How can a small helical binder grip a surface where acidic side chains, exposed backbone and greasy tryptophans lie side by side? Charges need partners, while hydrocarbon needs shelter from water. This is the problem posed by our site on SecA, the preprotein translocase subunit from Bacillota.

Target sequence: MSLLEQWNAILEGKGLTQAQSEEFWNAYLAHEKGIYEDILSQKVENGVDTITGTVKSFGEKYELEPMLAIGFIDGIHTSLKEEPSLEEMTEESELNFTIDFEKLFLNMHKAKATWLHQIPLWNDILTKEQMKAIKAEYVSSVTVRVENKVGRNDPCPCGSGKKYKKCCIDKE

Starting binder, 74 residues: MKRREIRRLLRRIVRIYRRVVKMFYRRYRRKVARLRRRNGRPSDEDIEEIADQVGYLLFKVMRHLERLLEKLRQ

Modelled complex:
Amino acid sequence: MSLLEQWNAILEGKGLTQAQSEEFWNAYLAHEKGIYEDILSQKVENGVDTITGTVKSFGEKYELEPMLAIGFIDGIHTSLKEEPSLEEMTEESELNFTIDFEKLFLNMHKAKATWLHQIPLWNDILTKEQMKAIKAEYVSSVTVRVENKVGRNDPCPCGSGKKYKKCCIDKE
Amino acid sequence: MKRREIRRLLRRIVRIYRRVVKMFYRRYRRKVARLRRRNGRPSDEDIEEIADQVGYLLFKVMRHLERLLEKLRQ
């Protein structure tokens, strides 16, 4: 069973009770936040924007079993300048990733990770203008454009089979 | 794509979705119980925090499910 397959089994809750899954996720989310805090700190303090080493050495650095190290890499991989393939990774697989911090900030919003995009260190990596622009990009991407306006002659969305103008148009 | 494989995938999706929704209810119930000891009630912000955490887990699950769907097309 590959490392990614082991991680995916956790995502599906395989072999875990509901309570065990909740306990795992509470601990993992707190741990993951700590890893992101360290990544942001290294960017601010040392100008480091890379993840290097092996899956094993990354896990040792952050006290993650190899399966959970792959879980973290899976979480960040769409925020890297070049997306890696994860399916074949083993403990010995080499890591040489460059983080795109603007992408990372955007993806933290898309993922609803409020506790991650509110880490204060973001203010030392992105300008206020960059953060505002990324937030606006996120809001625009999730805003429903009202192309779903029901025309007067369209079938009513209530499911009556009547035209909108004869059914629900006056009940706003 | 085989009809049997599609049905198996749909059952996996429903099972995973149900577990995540149940996590939302359990987190909400624990919040209510904690606040009742102080005669408090959940605010909109409390509900939003729980919803955000559940949404983050759904995000991780959805990426996995999209990869599974992609493999079935091949």

All structures here are computed, and every effect on binding is a judgment drawn from a modelled interface, not a measurement. Mutated residues always belong to the binder, and the partners they touch belong to the target.

## Variant 1

Q: Binder R12 forms a salt bridge with target E12, and M23 rests against target E22. What do R12A and M23F do?

A: They bring a predicted loss. Both new residues touch the same partners, but alanine cannot pair with a charge, which may explain the setback.

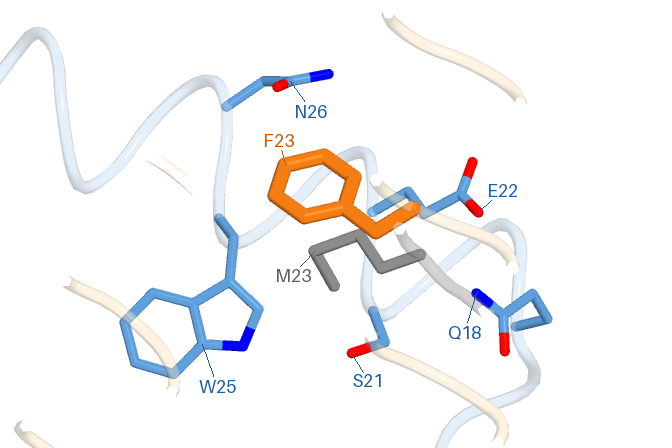
M23F near target E22 and W25, with the old side chain gray, the new one orange and target residues blue. Throughout, dashed lines are the polar contacts of just the one model drawn; the text follows the consensus of the predictions, so the two can differ.

## Variant 2

Q: R30 and R67 pair with target E22 and D74, while Q53 leans on W115. How do R30E, Q53P and R67K fare?

A: They come out far behind in the prediction, with no reliable placement of the binder. Proline may disrupt the second helix, and glutamate may repel target E22.

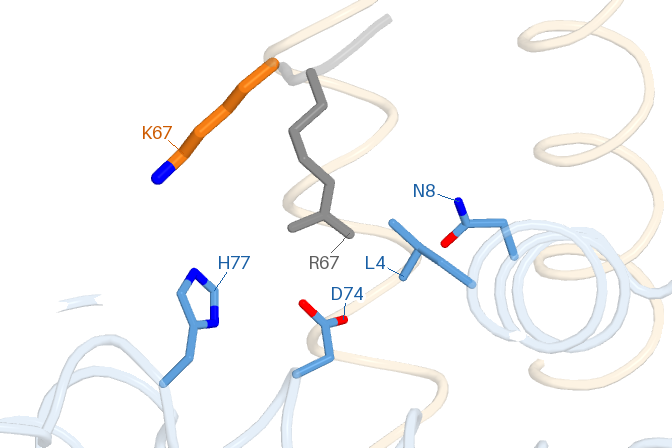
R67K, laid onto the earlier pose, near target D74 and H77.

## Variant 3

Q: R26 bridges to target E22, and F59 covers K110 and A111. What about R26K with F59L?

A: Predicted binding holds level. Lysine preserves the salt bridge and leucine still meets A111, so both seem adequate substitutes.

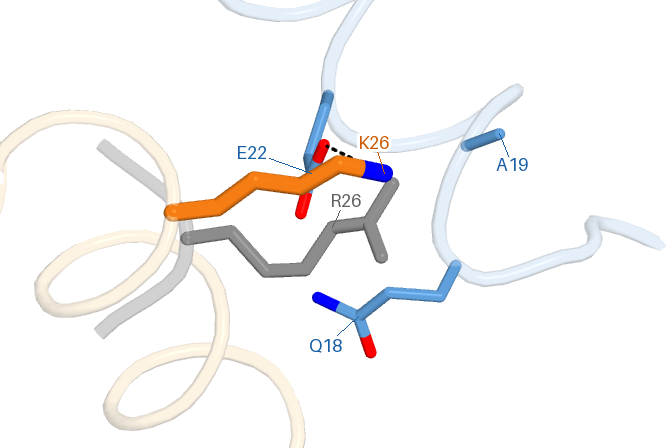
R26K beside target Q18 and E22.

## Variant 4

Q: R19 hydrogen-bonds to target S21 and the L16 and T17 backbone, D52 bonds to T114, and L57 touches W25. What follows from R19Q, D52E and L57W?

A: The variant underperforms in silico. Tryptophan keeps the W25 contact, but Q19 retains only packing on G13 and E52 merely grazes the target. Lost hydrogen bonds are a plausible cause.

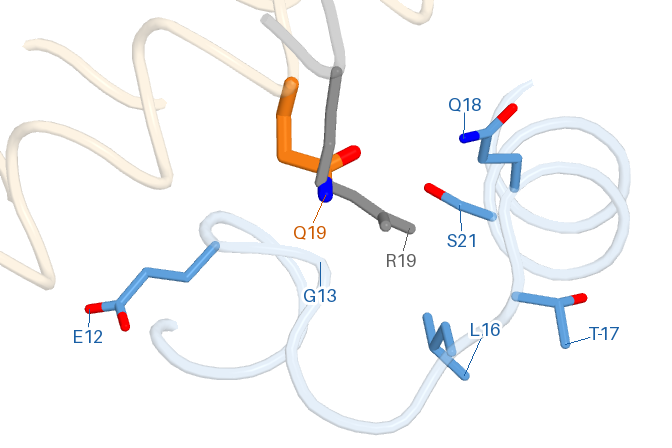
R19Q near target G13, L16, T17 and S21.

## Variant 5

Q: R12 pairs with target E12. Y56 nestles among L29, A111, A113 and W115 and hydrogen-bonds to E32. Do R12N and Y56R suit these places?

A: The predicted loss is large. N12 hardly reaches E12. R56 pairs with E32 and touches W115 but leaves the other nonpolar partners, suggesting that charge poorly replaces the ring's packing.

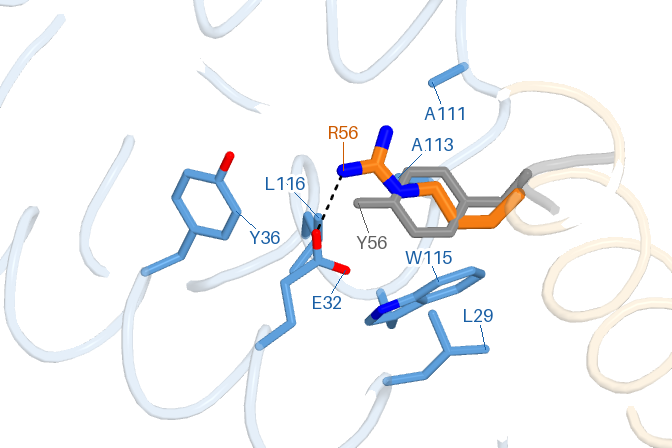
Y56R among target L29, E32, A111 and W115.

## Variant 6

Q: R19 holds the target loop around L16, L57 meets W25, and K71 pairs with E87. What happens with R19T, L57V and K71L?

A: They are predicted to diminish binding sharply. Valine still touches W25, but T19 bonds only to the E12 backbone and L71 has no stable partner. The shorter side chains probably give up too much reach.

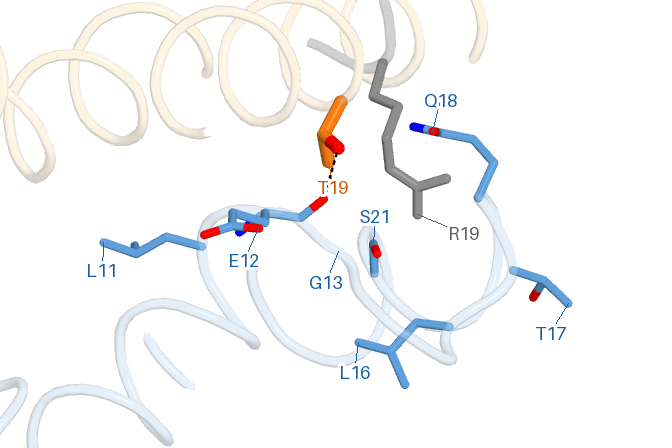
R19T near target E12, L16 and S21.

## Variant 7

Q: Take R19, at that same loop, and F59, on target K110 and A111. What do R19Y and F59Y change?

A: The prediction is essentially unchanged. Y59 keeps its partners, while Y19 lies against E12 and G13 and hydrogen-bonds to S21 and W25. A large polar ring can apparently stand in for arginine here.

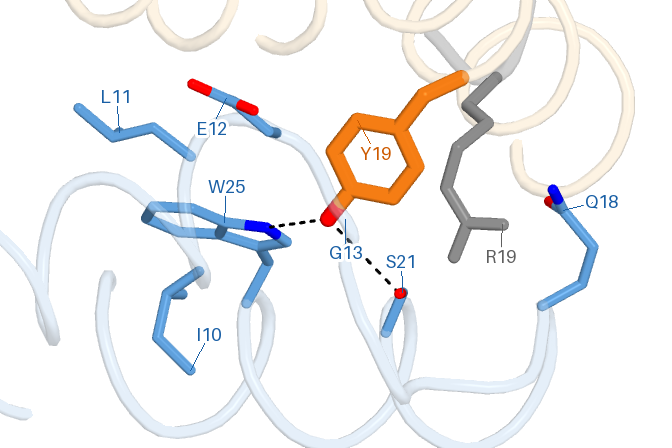
Y19, from R19Y, near target G13, S21 and W25.

## Variant 8

Q: M23 touches target E22, D52 bonds to T114, and Y56 sits between L29 and W115. How do M23D, D52K and Y56I perform?

A: They are expected to hurt badly, and the binder's position becomes uncertain. Placing an acid beside target E22 and removing the tyrosine ring are both suspects.

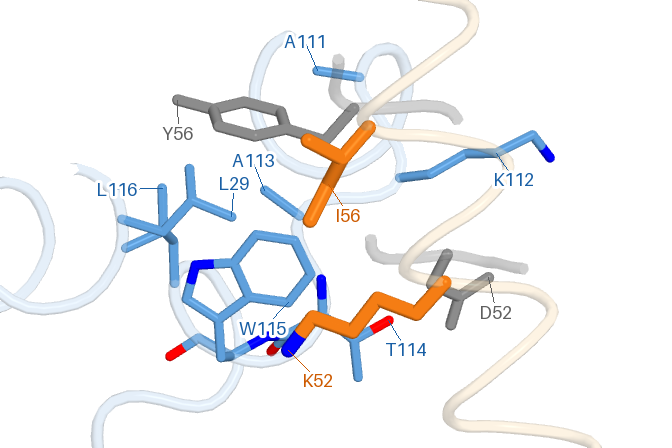
Y56I and D52K, laid onto the earlier pose, near target L29, T114 and W115.

## Variant 9

Q: K22 touches target Q18, K60 crosses L11 and W25 to pair with E32, and R67 pairs with D74. What of K22Y, K60N and R67K?

A: A steep predicted loss follows, without a trustworthy pose. Asparagine lacks lysine's long stem and charged tip, a possible cause that this combination cannot isolate.

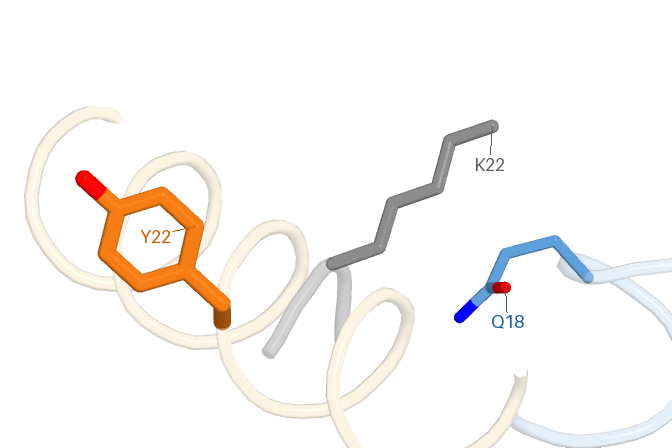
K22Y, laid onto the earlier pose, beside target Q18.

## Variant 10

Q: R26 pairs with target E22, and L57 rests on W25. What do R26I and L57I bring?

A: A predicted gain, so both carry forward into the best design so far. I26 packs against Q18 and E22, I57 reaches L29 as well as W25, and binder R27 takes up a salt bridge with E22. The pair may add packing without sacrificing charge pairing.

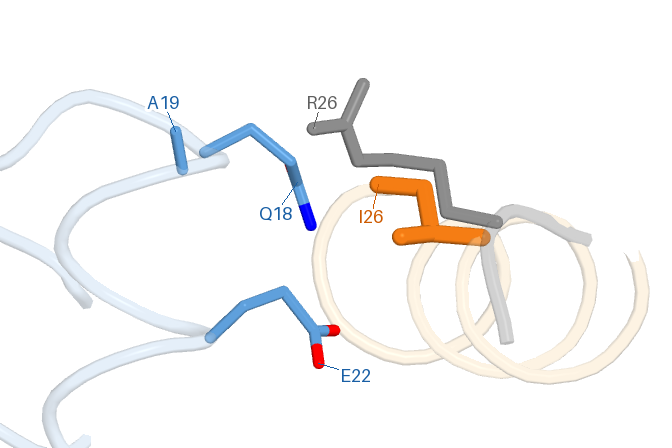
R26I beside target Q18 and E22.

## Variant 11

Q: R19 bonds to target L16 and S21, I57 touches W25 and L29, and V61 meets L11. Where do R19Q, I57L and V61F lead?

A: The variant comes out behind in the prediction. L57 keeps both partners and F61 adds W25, but Q19 bonds to S21 without holding the loop backbone. That loss, or phenylalanine's bulk, may be responsible.

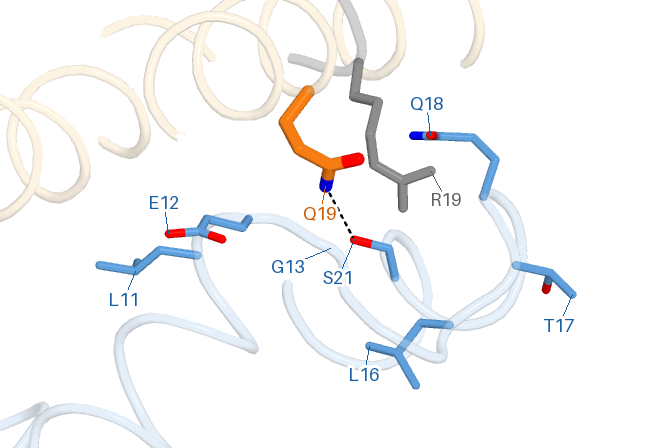
R19Q near target E12, G13, L16 and S21.

## Variant 12

Q: I16 touches target E12, I26 touches Q18 and E22, and D52 bonds to T114. How do I16F, I26F and D52E fare?

A: They underperform severely in silico. F26 loses E22, but the other listed contacts survive, leaving the size of the drop unexplained.

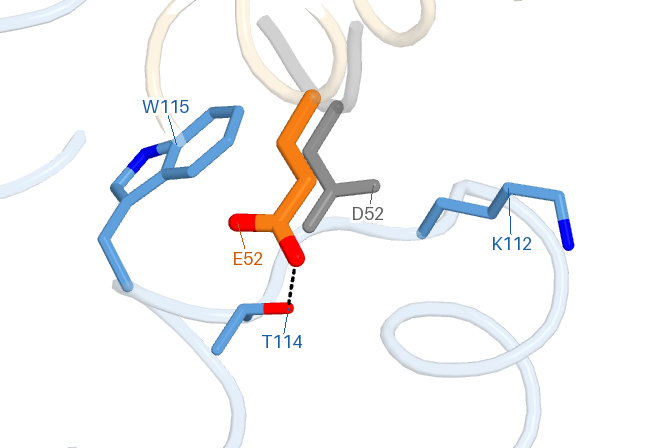
D52E near target K112, T114 and W115.

## Variant 13

Q: M23 lies on target E22 and W25, D52 bonds to T114, and L58 has no lasting partner. What do M23R, D52N and L58M do?

A: They are predicted to boost binding, and all join the best design so far. R23 hydrogen-bonds to the G13 and L16 backbone, while binder R19 shifts to the E12 backbone and V20 and F24 gain packing. N52 only brushes the target and M58 stays clear, so R23 is the likeliest contributor, though it is not tested alone.

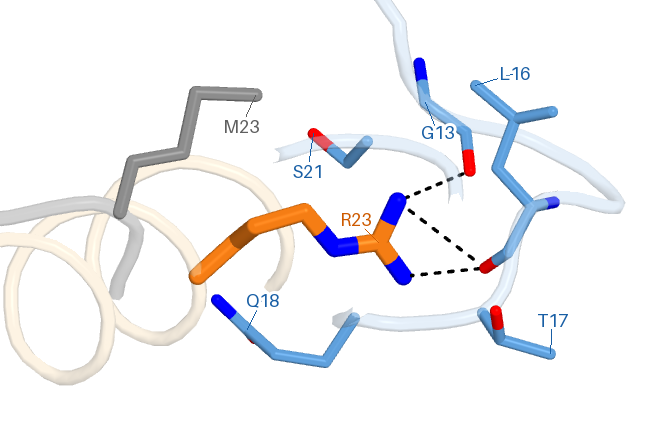
M23R near target G13, L16, Q18 and S21, with the old binder laid onto the new pose.

## Variant 14

Q: F59 touches target A111, and M62 makes no regular contact. Do F59L and M62E matter?

A: The prediction barely moves. Leucine keeps A111 and E62 stays out of the interface, again suggesting that position 59 needs no ring.

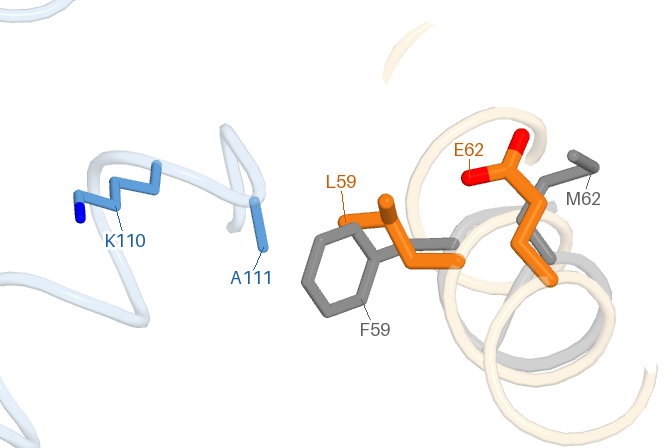
F59L and M62E, with target K110 and A111.

## Variant 15

Q: R27 touches target E22 and bonds to N26, while M62 and E66 lack steady partners. What follows from R27F, M62E and E66D?

A: Neither a gain nor a loss is predicted. F27 spreads over E22, W25 and N26, perhaps trading a hydrogen bond for comparable packing. The other two remain unengaged.

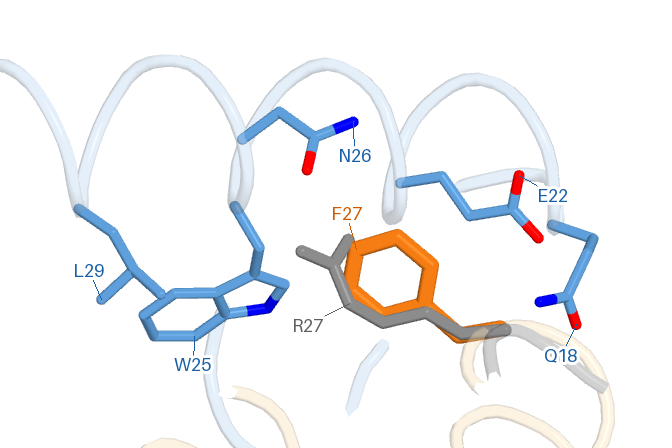
R27F near target E22, W25 and N26.

## Variant 16

Q: R19 bonds to the target's E12 backbone, I26 touches Q18, and V61 covers L11. What about R19K, I26S and V61N?

A: They are expected to hurt greatly, and no dependable pose emerges. Small polar groups may sacrifice packing, and lysine offers fewer ways to hydrogen-bond than arginine.

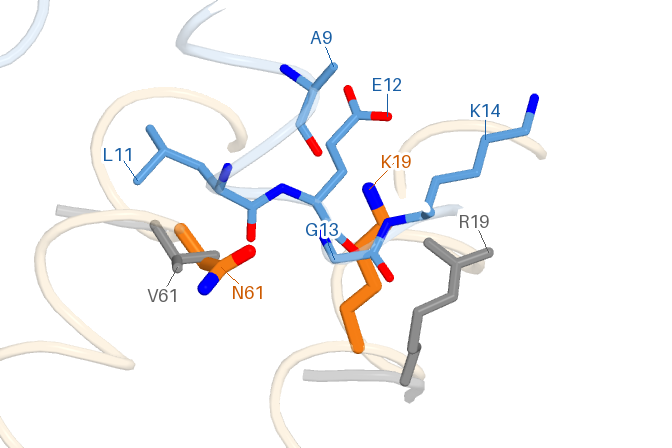
R19K and V61N, laid onto the earlier pose, near target L11, E12 and G13.

## Variant 17

Q: R23 grips the target's G13 and L16 backbone, and I57 covers W25 and L29. How do R23T and I57V perform?

A: They produce a large predicted loss. Valine keeps both partners, whereas T23 bonds only to Q18, and binder V20, K31 and Q53 lose contacts. Threonine is probably too short for the loop, though valine may share the blame.

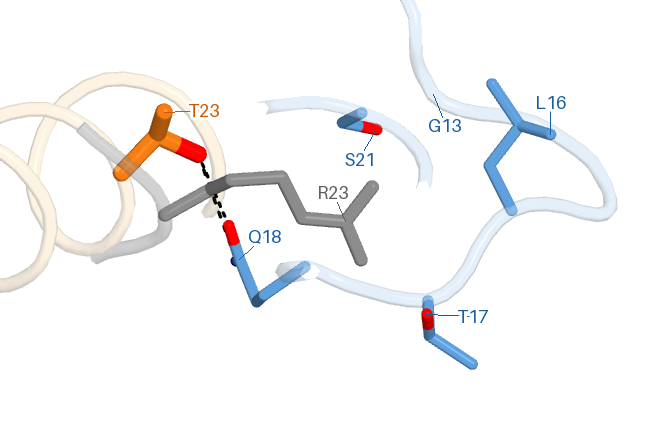
R23T near target G13, L16 and Q18.

## What the target asks for

The best design overall is variant 13, carrying M23R, R26I, D52N, L57I and L58M. It comes out far ahead of the start in the prediction, with a confidently modelled interface.

Final sequence: MKRREIRRLLRRIVRIYRRVVKRFYIRYRRKVARLRRRNGRPSDEDIEEIANQVGYIMFKVMRHLERLLEKLRQ

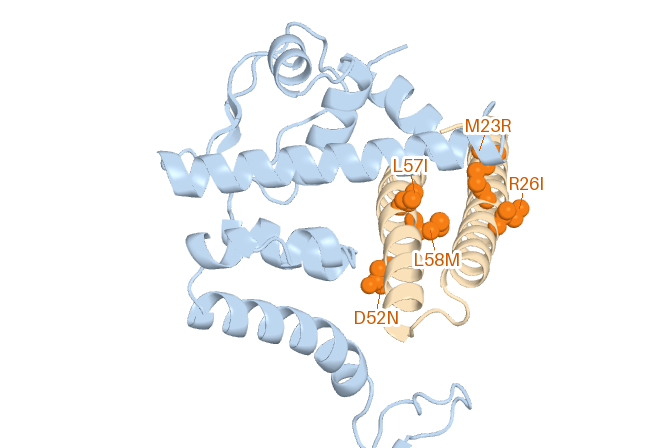
The final complex, with the target pale blue, the binder pale orange and side chains that differ from the start as orange spheres.

Because mutations come in groups, the lessons are inferences. On the binder's first helix, the predictions favor long hydrogen-bond donors at 19 and 23 for the target backbone from E12 to L16, with arginines at 12 and 30 facing target E12 and E22. Isoleucine suits position 26.

On the second helix, they favor Y56 between target L29 and W115, and modest hydrophobic residues at 57 and 61 against W25 and L11. Binder K60 and R67 meet target E32 and D74, while H64 bonds to N8 and E12. Positions 27, 59, 62 and 66 appear more forgiving.

The predictions argue against acids facing target E22, proline within the second helix, short side chains at 12, 19, 23 or 60, and removing the ring at 56.